The target, a MazG nucleotide pyrophosphohydrolase domain-containing protein from Gammaproteobacteria: MKLKHGPALSQAQEIQKNVAKVGFDFETVEDAYTKLEEELDEFKQALKNQNSNEIQDEFGDCLFSLVNVGRKLGISSESSLLSTIHKFRSRFAFIEEQAIKQQRTLEDMTLSEMDELWNQAKRQLKSGEKPHAIQHEILEK

The starting design, a 63-residue minibinder: NEDEPLSEEEYEALQWLLKAFGGYGTRGLRRARALLEAYERDPDDPEVRAALREFVRAIFAVQ

The two are predicted to dock like this:
């Protein structure tokens, strides 16, 4: 039997959808959420045990459980994560652009400087606008 | 094939899915758990094997 191709979150959600058709499902989203909490507790235990394989396995279980919560809510886990990745990339591009304007590299910046630029990017990108030099001047005034 | 024993991978996948849903489930999930317990007692029972194959197909039906 061939496994489904595609990104891992989509594969997890497809499996969950398929097994739900034959009765493998939670009755409520609250039950799915409670299961996620149990997996997070197992993950915390794995961290205390300091076993690399156990940590890896429990982390995967947490991801699978979170996808199940999203599925019960009608959320596409792959699309949701892609949206967050896009936000991260846009904010990081703002930081890179500011470094170039200051004739610096990211390696030359302190964590405090990068955190401030990150917060500036968050404010600008919440409005839906792309970063550019004019917006930077406005924020500083 | 409904007449074949579950492979080690198929059995482990079913066990993992039952664990992943825990005690929170529909009537179908409780039925699947009971069938897996029956399989563990008698892996050669053809009726139990056939019933479990529906869940195995759902797990690996990715096309």
């Amino acid at each position: 039997m061939k496994l489904k191709h595609g990104p891992a979150l989509s594969q997890a959600q497809e499996i969950q959808k398929n097994v739900a058709k034959v009765g493998f499902d939670f009755e409520t989203v609250e039950d799915a959420y409670t299961k996620l909490e149990e997996e997070l507790d197992e993950f915390k235990q794995a961290l205390k045990n300091q076993n690399s394989n156990e940590i890896q396995d429990e982390f995967g279980d947490c991801l699978f459980s979170l996808v199940n919560v999203g599925r019960k809510l009608g959320i596409s886990s792959e699309s949701s994560l892609l949206s967050t990745i896009h936000k991260f990339r846009s904010r990081f591009a703002f930081i890179e652009e500011q470094a170039i304007k200051q004739q610096r590299t990211l390696e030359d910046m302190t964590l405090s400087e990068m955190d401030e630029l990150w917060n500036q990017a968050k404010r600008q990108l919440k409005s839906g606008e792309k970063p550019h030099a004019i917006q930077h001047e406005i924020l500083e005034k | 094939n409904e007449d074949e024993p579950l492979s080690e991978e198929e059995y482990e996948a079913l066990q993992w899915l039952l664990k992943a849903f825990g005690g929170y489930g529909t009537r179908g999930l409780r039925r699947a758990r009971a069938l897996l317990e029956a399989y563990e007692r008698d892996p050669d029972d053809p009726e139990v094997r056939a019933a479990l194959r529906e869940f195995v197909r759902a797990i690996f039906a990715v096309q």

The site centred on a target loop, Gly23 to Phe26, whose Phe24 lay against all three binder helices. Nearby target helices offered hydrophobic Val19, Val22 and Phe64, and polar Lys35, Glu38 and Asn68. All structures and outcomes here were computed, not measured.

## Candidate 1: position 22

Binder glycine 22, a loop residue grazing the target's Lys35, was changed to serine. Predicted affinity stayed about the same, and the change was not kept. Serine hydrogen-bonded to Lys35, but a backbone bond between binder Thr26 and target Asp25 disappeared, perhaps cancelling the gain.

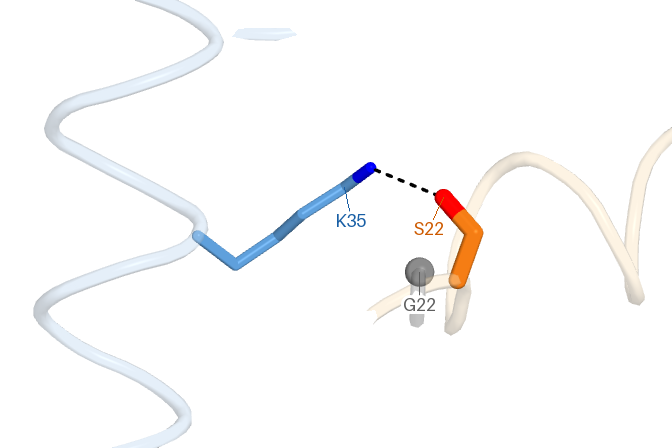
Glycine 22 to serine near target Lys35, with the old side chain gray, the new one orange and the target blue. Dashes in these pictures mark polar contacts in a single prediction; the text follows the consensus of the predictions, so the two can differ.

## Candidate 2: positions 21, 24 and 62

This candidate changed phenylalanine 21 to tyrosine, tyrosine 24 to phenylalanine and valine 62 to glutamate. Phe21 had rested against the target's central loop, Val19 and Asn68; Tyr24 had hydrogen-bonded to target Glu38; Val62 had touched target Leu3.

Predicted affinity was higher, making this the best design so far. Tyr21 hydrogen-bonded to target Asn68, binder Phe24 kept its packing without the Glu38 bond, and Glu62 formed a salt bridge with target Lys4. Either new polar pairing may have helped.

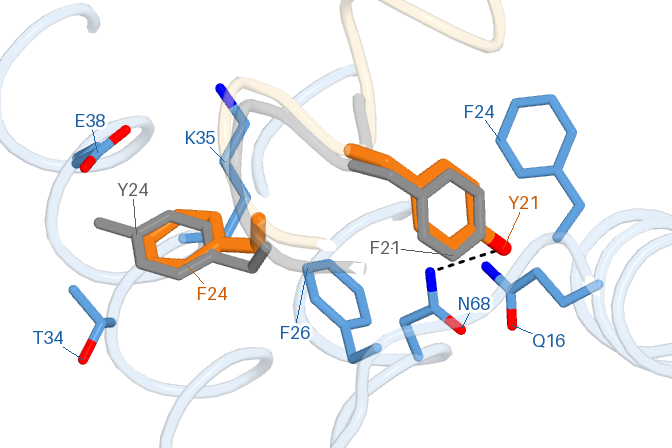
Phenylalanine 21 to tyrosine and tyrosine 24 to phenylalanine, with target Phe24, Phe26, Glu38 and Asn68.

## Candidate 3: position 61

Alanine 61, in a binder loop just reaching target Asn18, was changed to glycine. Predicted binding held level, so alanine stayed. Glycine was equally marginal, suggesting the methyl group mattered little, although binder Arg30 gained a salt bridge with target Glu27.

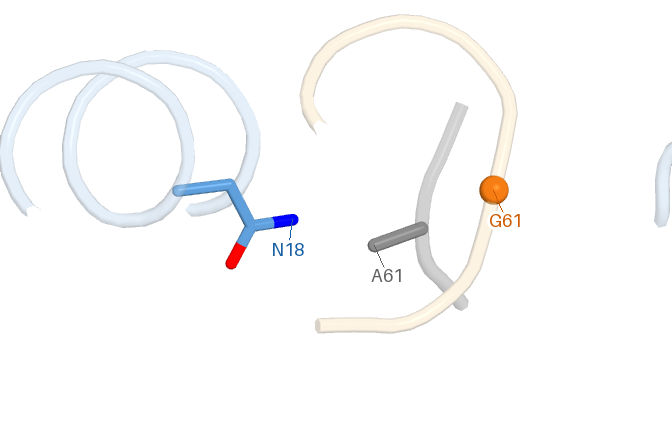
Alanine 61 to glycine beside target Asn18.

## Candidate 4: positions 25, 26 and 58

The changes were glycine 25 to alanine, threonine 26 to serine and alanine 58 to valine. The first two had faced the target around Asp25 and Glu27, while Ala58 had touched its Asn18 and Val19.

The set was predicted to impair binding and was dropped. Ser26 kept hydrogen bonds to the target backbone but lost threonine's packing, and Val58 shifted to target Val22. Either loss of fit could have contributed.

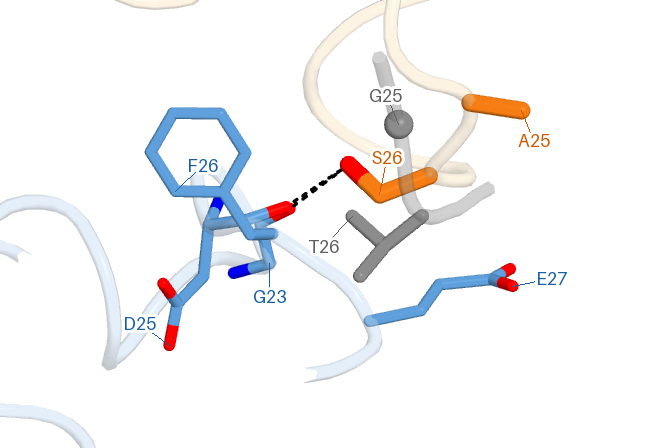
Threonine 26 to serine and glycine 25 to alanine, with target Gly23, Asp25 and Glu27.

## Candidate 5: positions 21 and 63

Tyrosine 21 to serine came with glutamine 63 to arginine. Tyr21 had engaged the target's loop and Asn68, whereas terminal Gln63 had no lasting partner. Predicted affinity was far lower, and both were discarded. The binder could not be placed reliably, plausibly because serine left the ring's space empty.

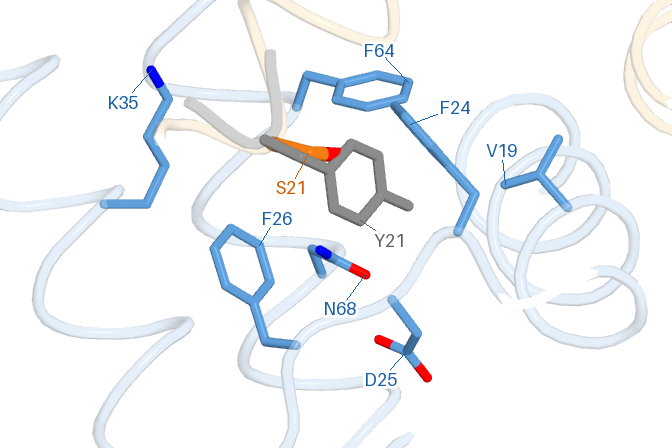
Tyrosine 21 to serine among target Phe24, Phe26 and Asn68.

## Candidate 6: positions 22 and 27

Glycine 22 to serine returned, alongside arginine 27 to proline at the start of the binder's second helix. Gly22 had brushed target Lys35, and Arg27 had made no consistent contact.

The pair was predicted to improve binding and was carried forward. Ser22 hydrogen-bonded to Lys35, while Pro27 stayed off the interface. Since serine alone had been neutral, proline may have helped by stiffening the helix's first turn, though the surrounding design had also changed.

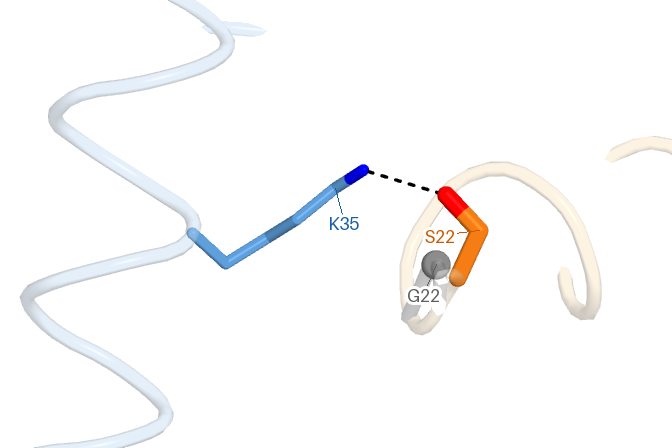
Glycine 22 to serine beside target Lys35.

## Candidate 7: positions 54 and 56

In the binder's third helix, glutamate 54 was changed to lysine and valine 56 to alanine. Only Glu54 had steadily touched the target, at Val22. Predicted affinity was lower, so neither stayed. Lys54 still reached Val22, and binder Phe60 lost target Leu3, but the contacts offered no clear cause.

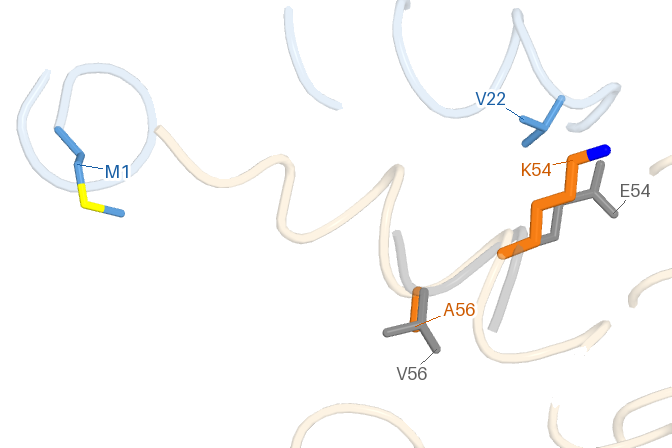
Glutamate 54 to lysine and valine 56 to alanine, with target Met1 and Val22.

## Candidate 8: position 21

Tyrosine 21, in the binder's first helix and bonded to target Asn68, was changed to tryptophan. This was predicted to impair binding severely, and tyrosine stayed. No dependable bound arrangement emerged. The larger ring probably did not fit beside target Phe24 and Phe26, and it lacked tyrosine's hydroxyl.

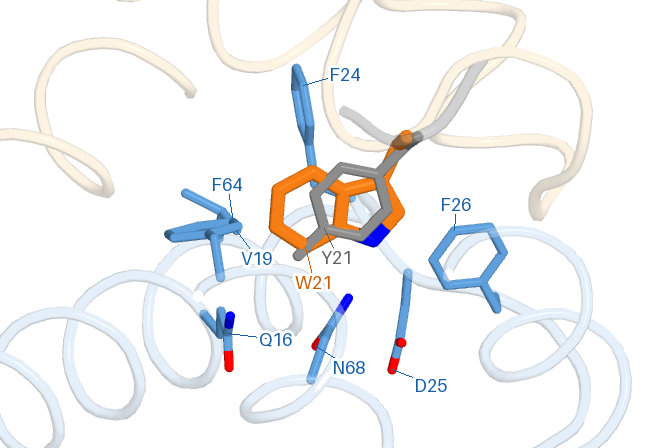
Tyrosine 21 to tryptophan among target Phe24, Phe26 and Asn68.

## Candidate 9: position 32

Alanine 32, facing target Phe24 from the binder's second helix, was changed to leucine. Predicted affinity rose, and leucine was kept. It met the same ring, probably covering it more fully. Binder Gly28 also gained a backbone hydrogen bond with target Gly23, while packing along the first helix shifted.

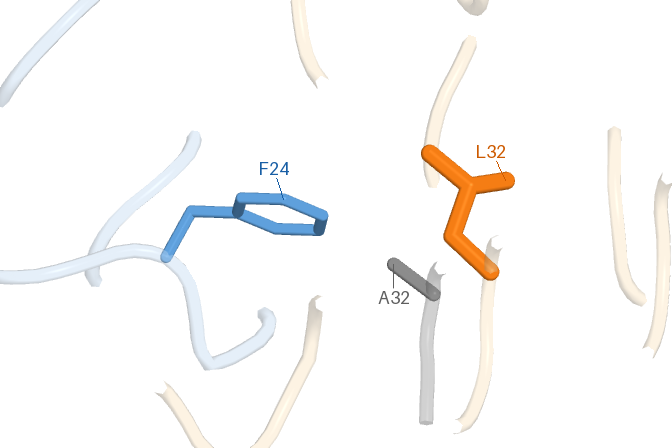
Alanine 32 to leucine beside target Phe24.

## Candidate 10: positions 17 and 21

Leucine 17 to phenylalanine was paired with tyrosine 21 to phenylalanine. Both old residues had touched target Val19 and Phe24, and Tyr21 had bonded to target Asn68. Predicted affinity fell steeply, and the pair was dropped. The binder's placement became uncertain, possibly through crowding at 17, the missing hydroxyl, or both.

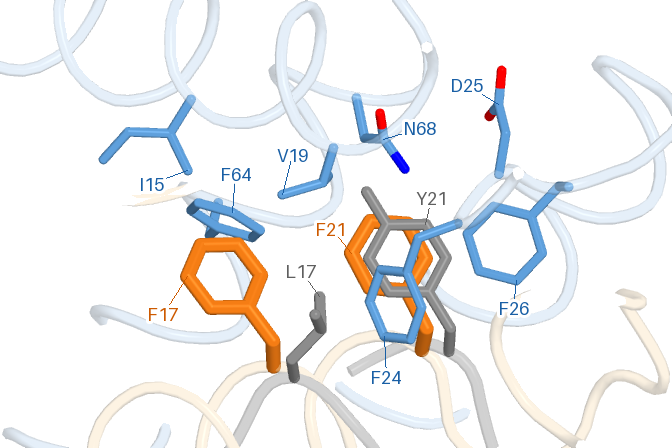
Tyrosine 21 and leucine 17 each to phenylalanine, with target Val19, Phe24 and Asn68.

## Candidate 11: position 20

Alanine 20, a first-helix residue skimming target Phe26 and Lys35, was changed to serine. With predicted affinity essentially unchanged, alanine remained. Serine made the same faint contacts, its hydroxyl apparently finding no partner on the target.

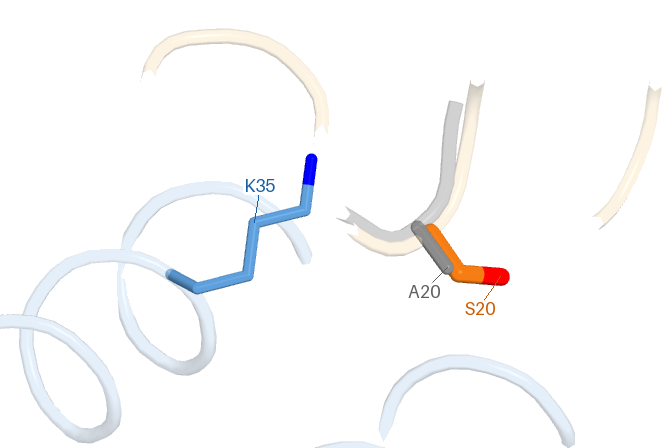
Alanine 20 to serine near target Lys35.

## Candidate 12: positions 32 and 58

Leucine 32 to arginine accompanied alanine 58 to proline. Leu32 had covered target Phe24, and Ala58 had met target Asn18, Val19 and Val22. The combination was predicted to impair binding greatly and was rejected. No trustworthy complex resulted. Arginine may have brought charge into a hydrophobic patch, and proline may have distorted the third helix.

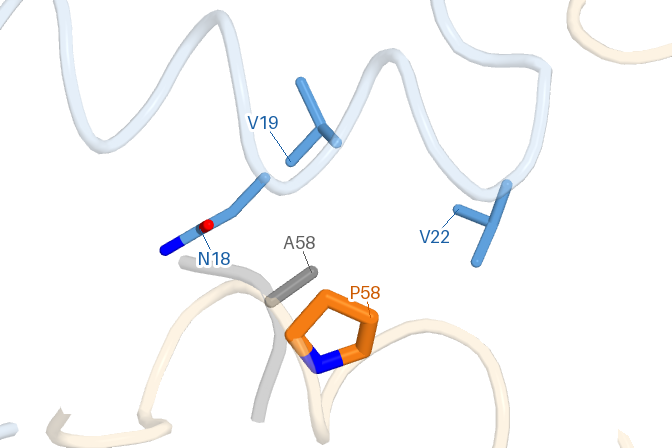
Alanine 58 to proline, with target Asn18, Val19 and Val22.

## Candidate 13: position 61

Binder alanine 61, at the fringe of target Asn18, was changed to threonine. Predicted binding was much the same, and the change was set aside. A backbone hydrogen bond to Asn18 appeared, perhaps too exposed to water to add much.

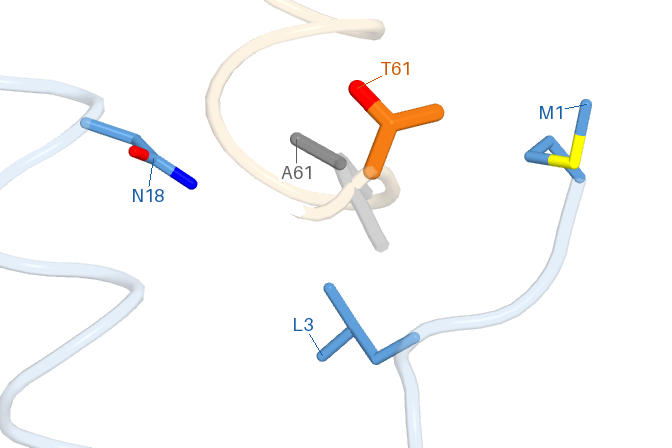
Alanine 61 to threonine, with target Met1, Leu3 and Asn18.

## Candidate 14: position 55

Phenylalanine 55, pressed against target Val22 and Phe24 from the third helix, was changed to glutamine. Predicted affinity was much lower, so phenylalanine stayed. Glutamine hardly reached Phe24, and binder Glu54 and Ala58 lost packing too, suggesting that the ring had anchored this helix.

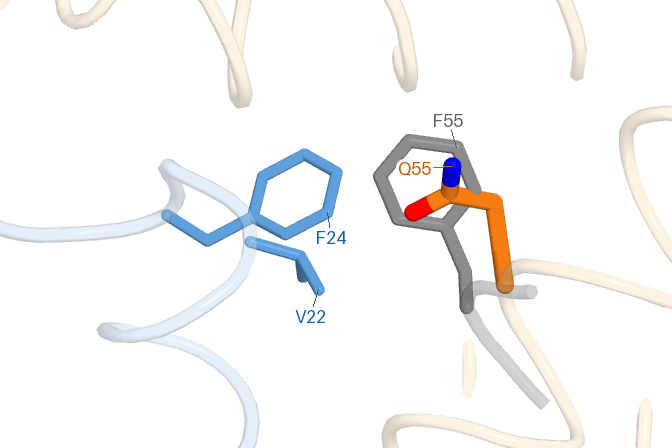
Phenylalanine 55 to glutamine, with target Val22 and Phe24.

## Candidate 15: position 29

Leucine 29, a second-helix neighbour of target Phe24, was changed to alanine. This was predicted to improve binding and gave a new best design so far. Alanine still touched the ring, binder Leu18 regained contact with it, and binder Lys19 gained a salt bridge with target Glu58. The smaller side chain may have let the first helix settle closer.

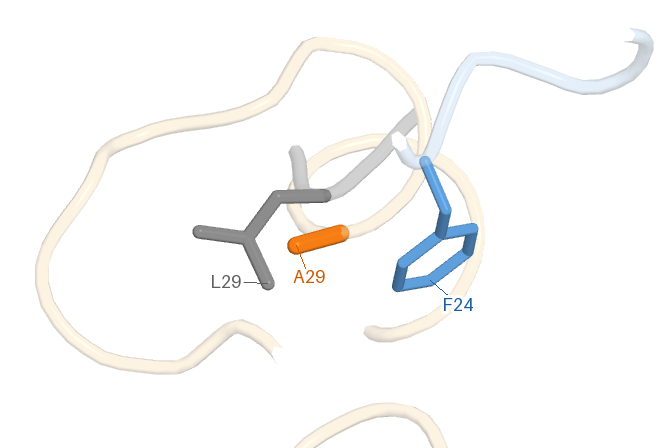
Leucine 29 to alanine beside target Phe24.

## Candidate 16: position 15

Glutamine 15, a first-helix residue with no regular target partner, was changed to glutamate. Predicted affinity scarcely moved, and glutamine was retained. Glutamate also found no partner, which probably explains why its charge made little difference.

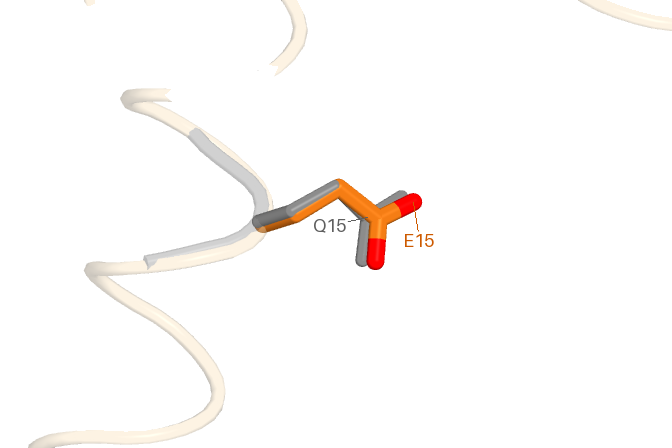
Glutamine 15 to glutamate, with no target residue close enough to show.

## Candidate 17: positions 26, 55 and 58

This candidate combined threonine 26 to serine, phenylalanine 55 to asparagine and alanine 58 to valine. On the target, Thr26 had by now only grazed the central loop, Phe55 had met Val22 and Phe24, and Ala58 had met Asn18 and Val19.

Predicted affinity dropped sharply, and none was kept. Ser26 bonded to the backbone of target Gly23 and Val58 reached Val22, but Asn55 made little contact. As with glutamine, losing the ring at 55 seemed the likeliest cause.

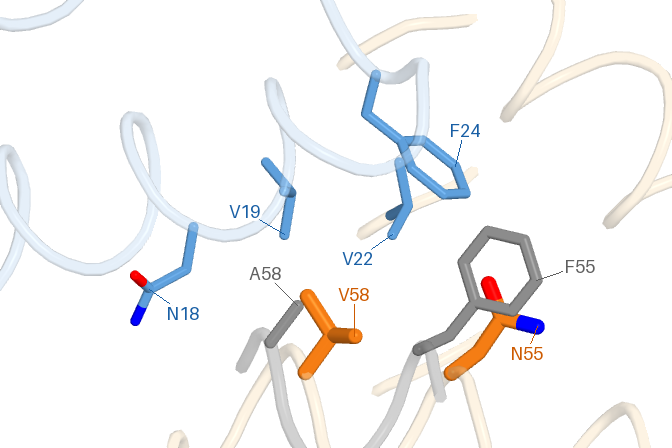
Alanine 58 to valine and phenylalanine 55 to asparagine, with target Asn18, Val19, Val22 and Phe24.

## Candidate 18: positions 5, 21 and 24

The changes were proline 5 to arginine, tyrosine 21 to phenylalanine and phenylalanine 24 to tyrosine. Pro5 had sat off the interface, Tyr21 had bonded to target Asn68, and binder Phe24 had lain across target Phe26, Asp31, Thr34, Lys35 and Glu38.

The trio was predicted to impair binding heavily and was discarded. Arg5 found no partner and both rings stayed packed, but the Asn68 bond vanished as Tyr24 bonded to Glu38. This hinted that a hydroxyl was worth more at 21 than at 24, though neither swap was tested alone.

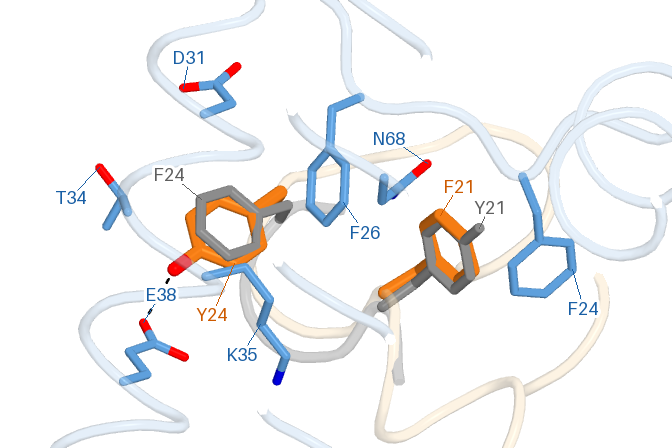
Phenylalanine 24 to tyrosine and tyrosine 21 to phenylalanine, with target Phe26, Glu38 and Asn68.

## Candidate 19: positions 21 and 22

Tyrosine 21 to glutamate was tried with serine 22 to asparagine. The old residues had hydrogen-bonded to target Asn68 and Lys35, respectively. Predicted affinity was far lower, and neither change was adopted. Those bonds disappeared, as did binder Lys19's salt bridges with target Glu58 and Asp61. Glu21 still touched target Phe24 and Phe26, probably poor surroundings for a charge.

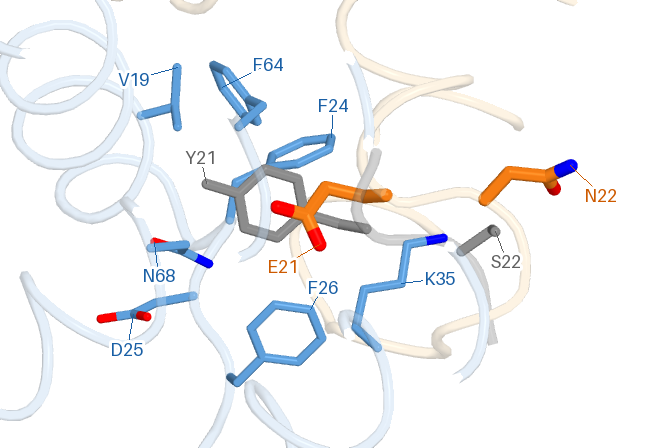
Tyrosine 21 to glutamate and serine 22 to asparagine, with target Phe24, Phe26, Lys35 and Asn68.

## The resulting design

The best design overall was candidate 15: NEDEPLSEEEYEALQWLLKAYSGFGTPGARRLRALLEAYERDPDDPEVRAALREFVRAIFAEQ

It carried Tyr21, Ser22, Phe24, Pro27, Ala29, Leu32 and Glu62, and its predicted affinity was far higher than the starting design's.

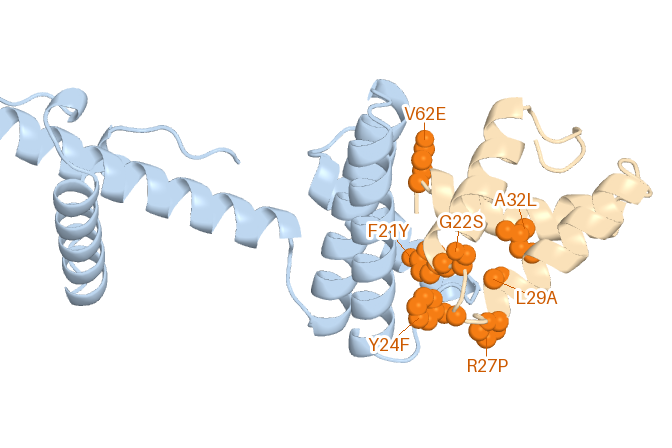
The final complex, with the target pale blue, the binder pale orange and the changed side chains as orange spheres.

## What this target wants

The predictions favor a hydrophobic cradle around target Phe24, built from binder Leu17, Leu18, Ala29, Leu32 and Phe55. Size depended on position: leucine beat alanine at 32, while alanine beat leucine at 29.

They also favor tyrosine at binder position 21, which combined aromatic packing with a hydrogen bond to target Asn68, and phenylalanine at 24. Around that core, the preferred design paired binder Ser22 with target Lys35, binder Lys19 with target Glu58 and Asp61, and binder Glu62 with target Lys4, although their separate benefits were not established.

The predictions argue most directly against tryptophan at 21 and a polar replacement for Phe55. Every combination that removed Tyr21 or enlarged Ala58 also lowered predicted affinity, while changes at peripheral positions 15, 20 and 61 made little difference.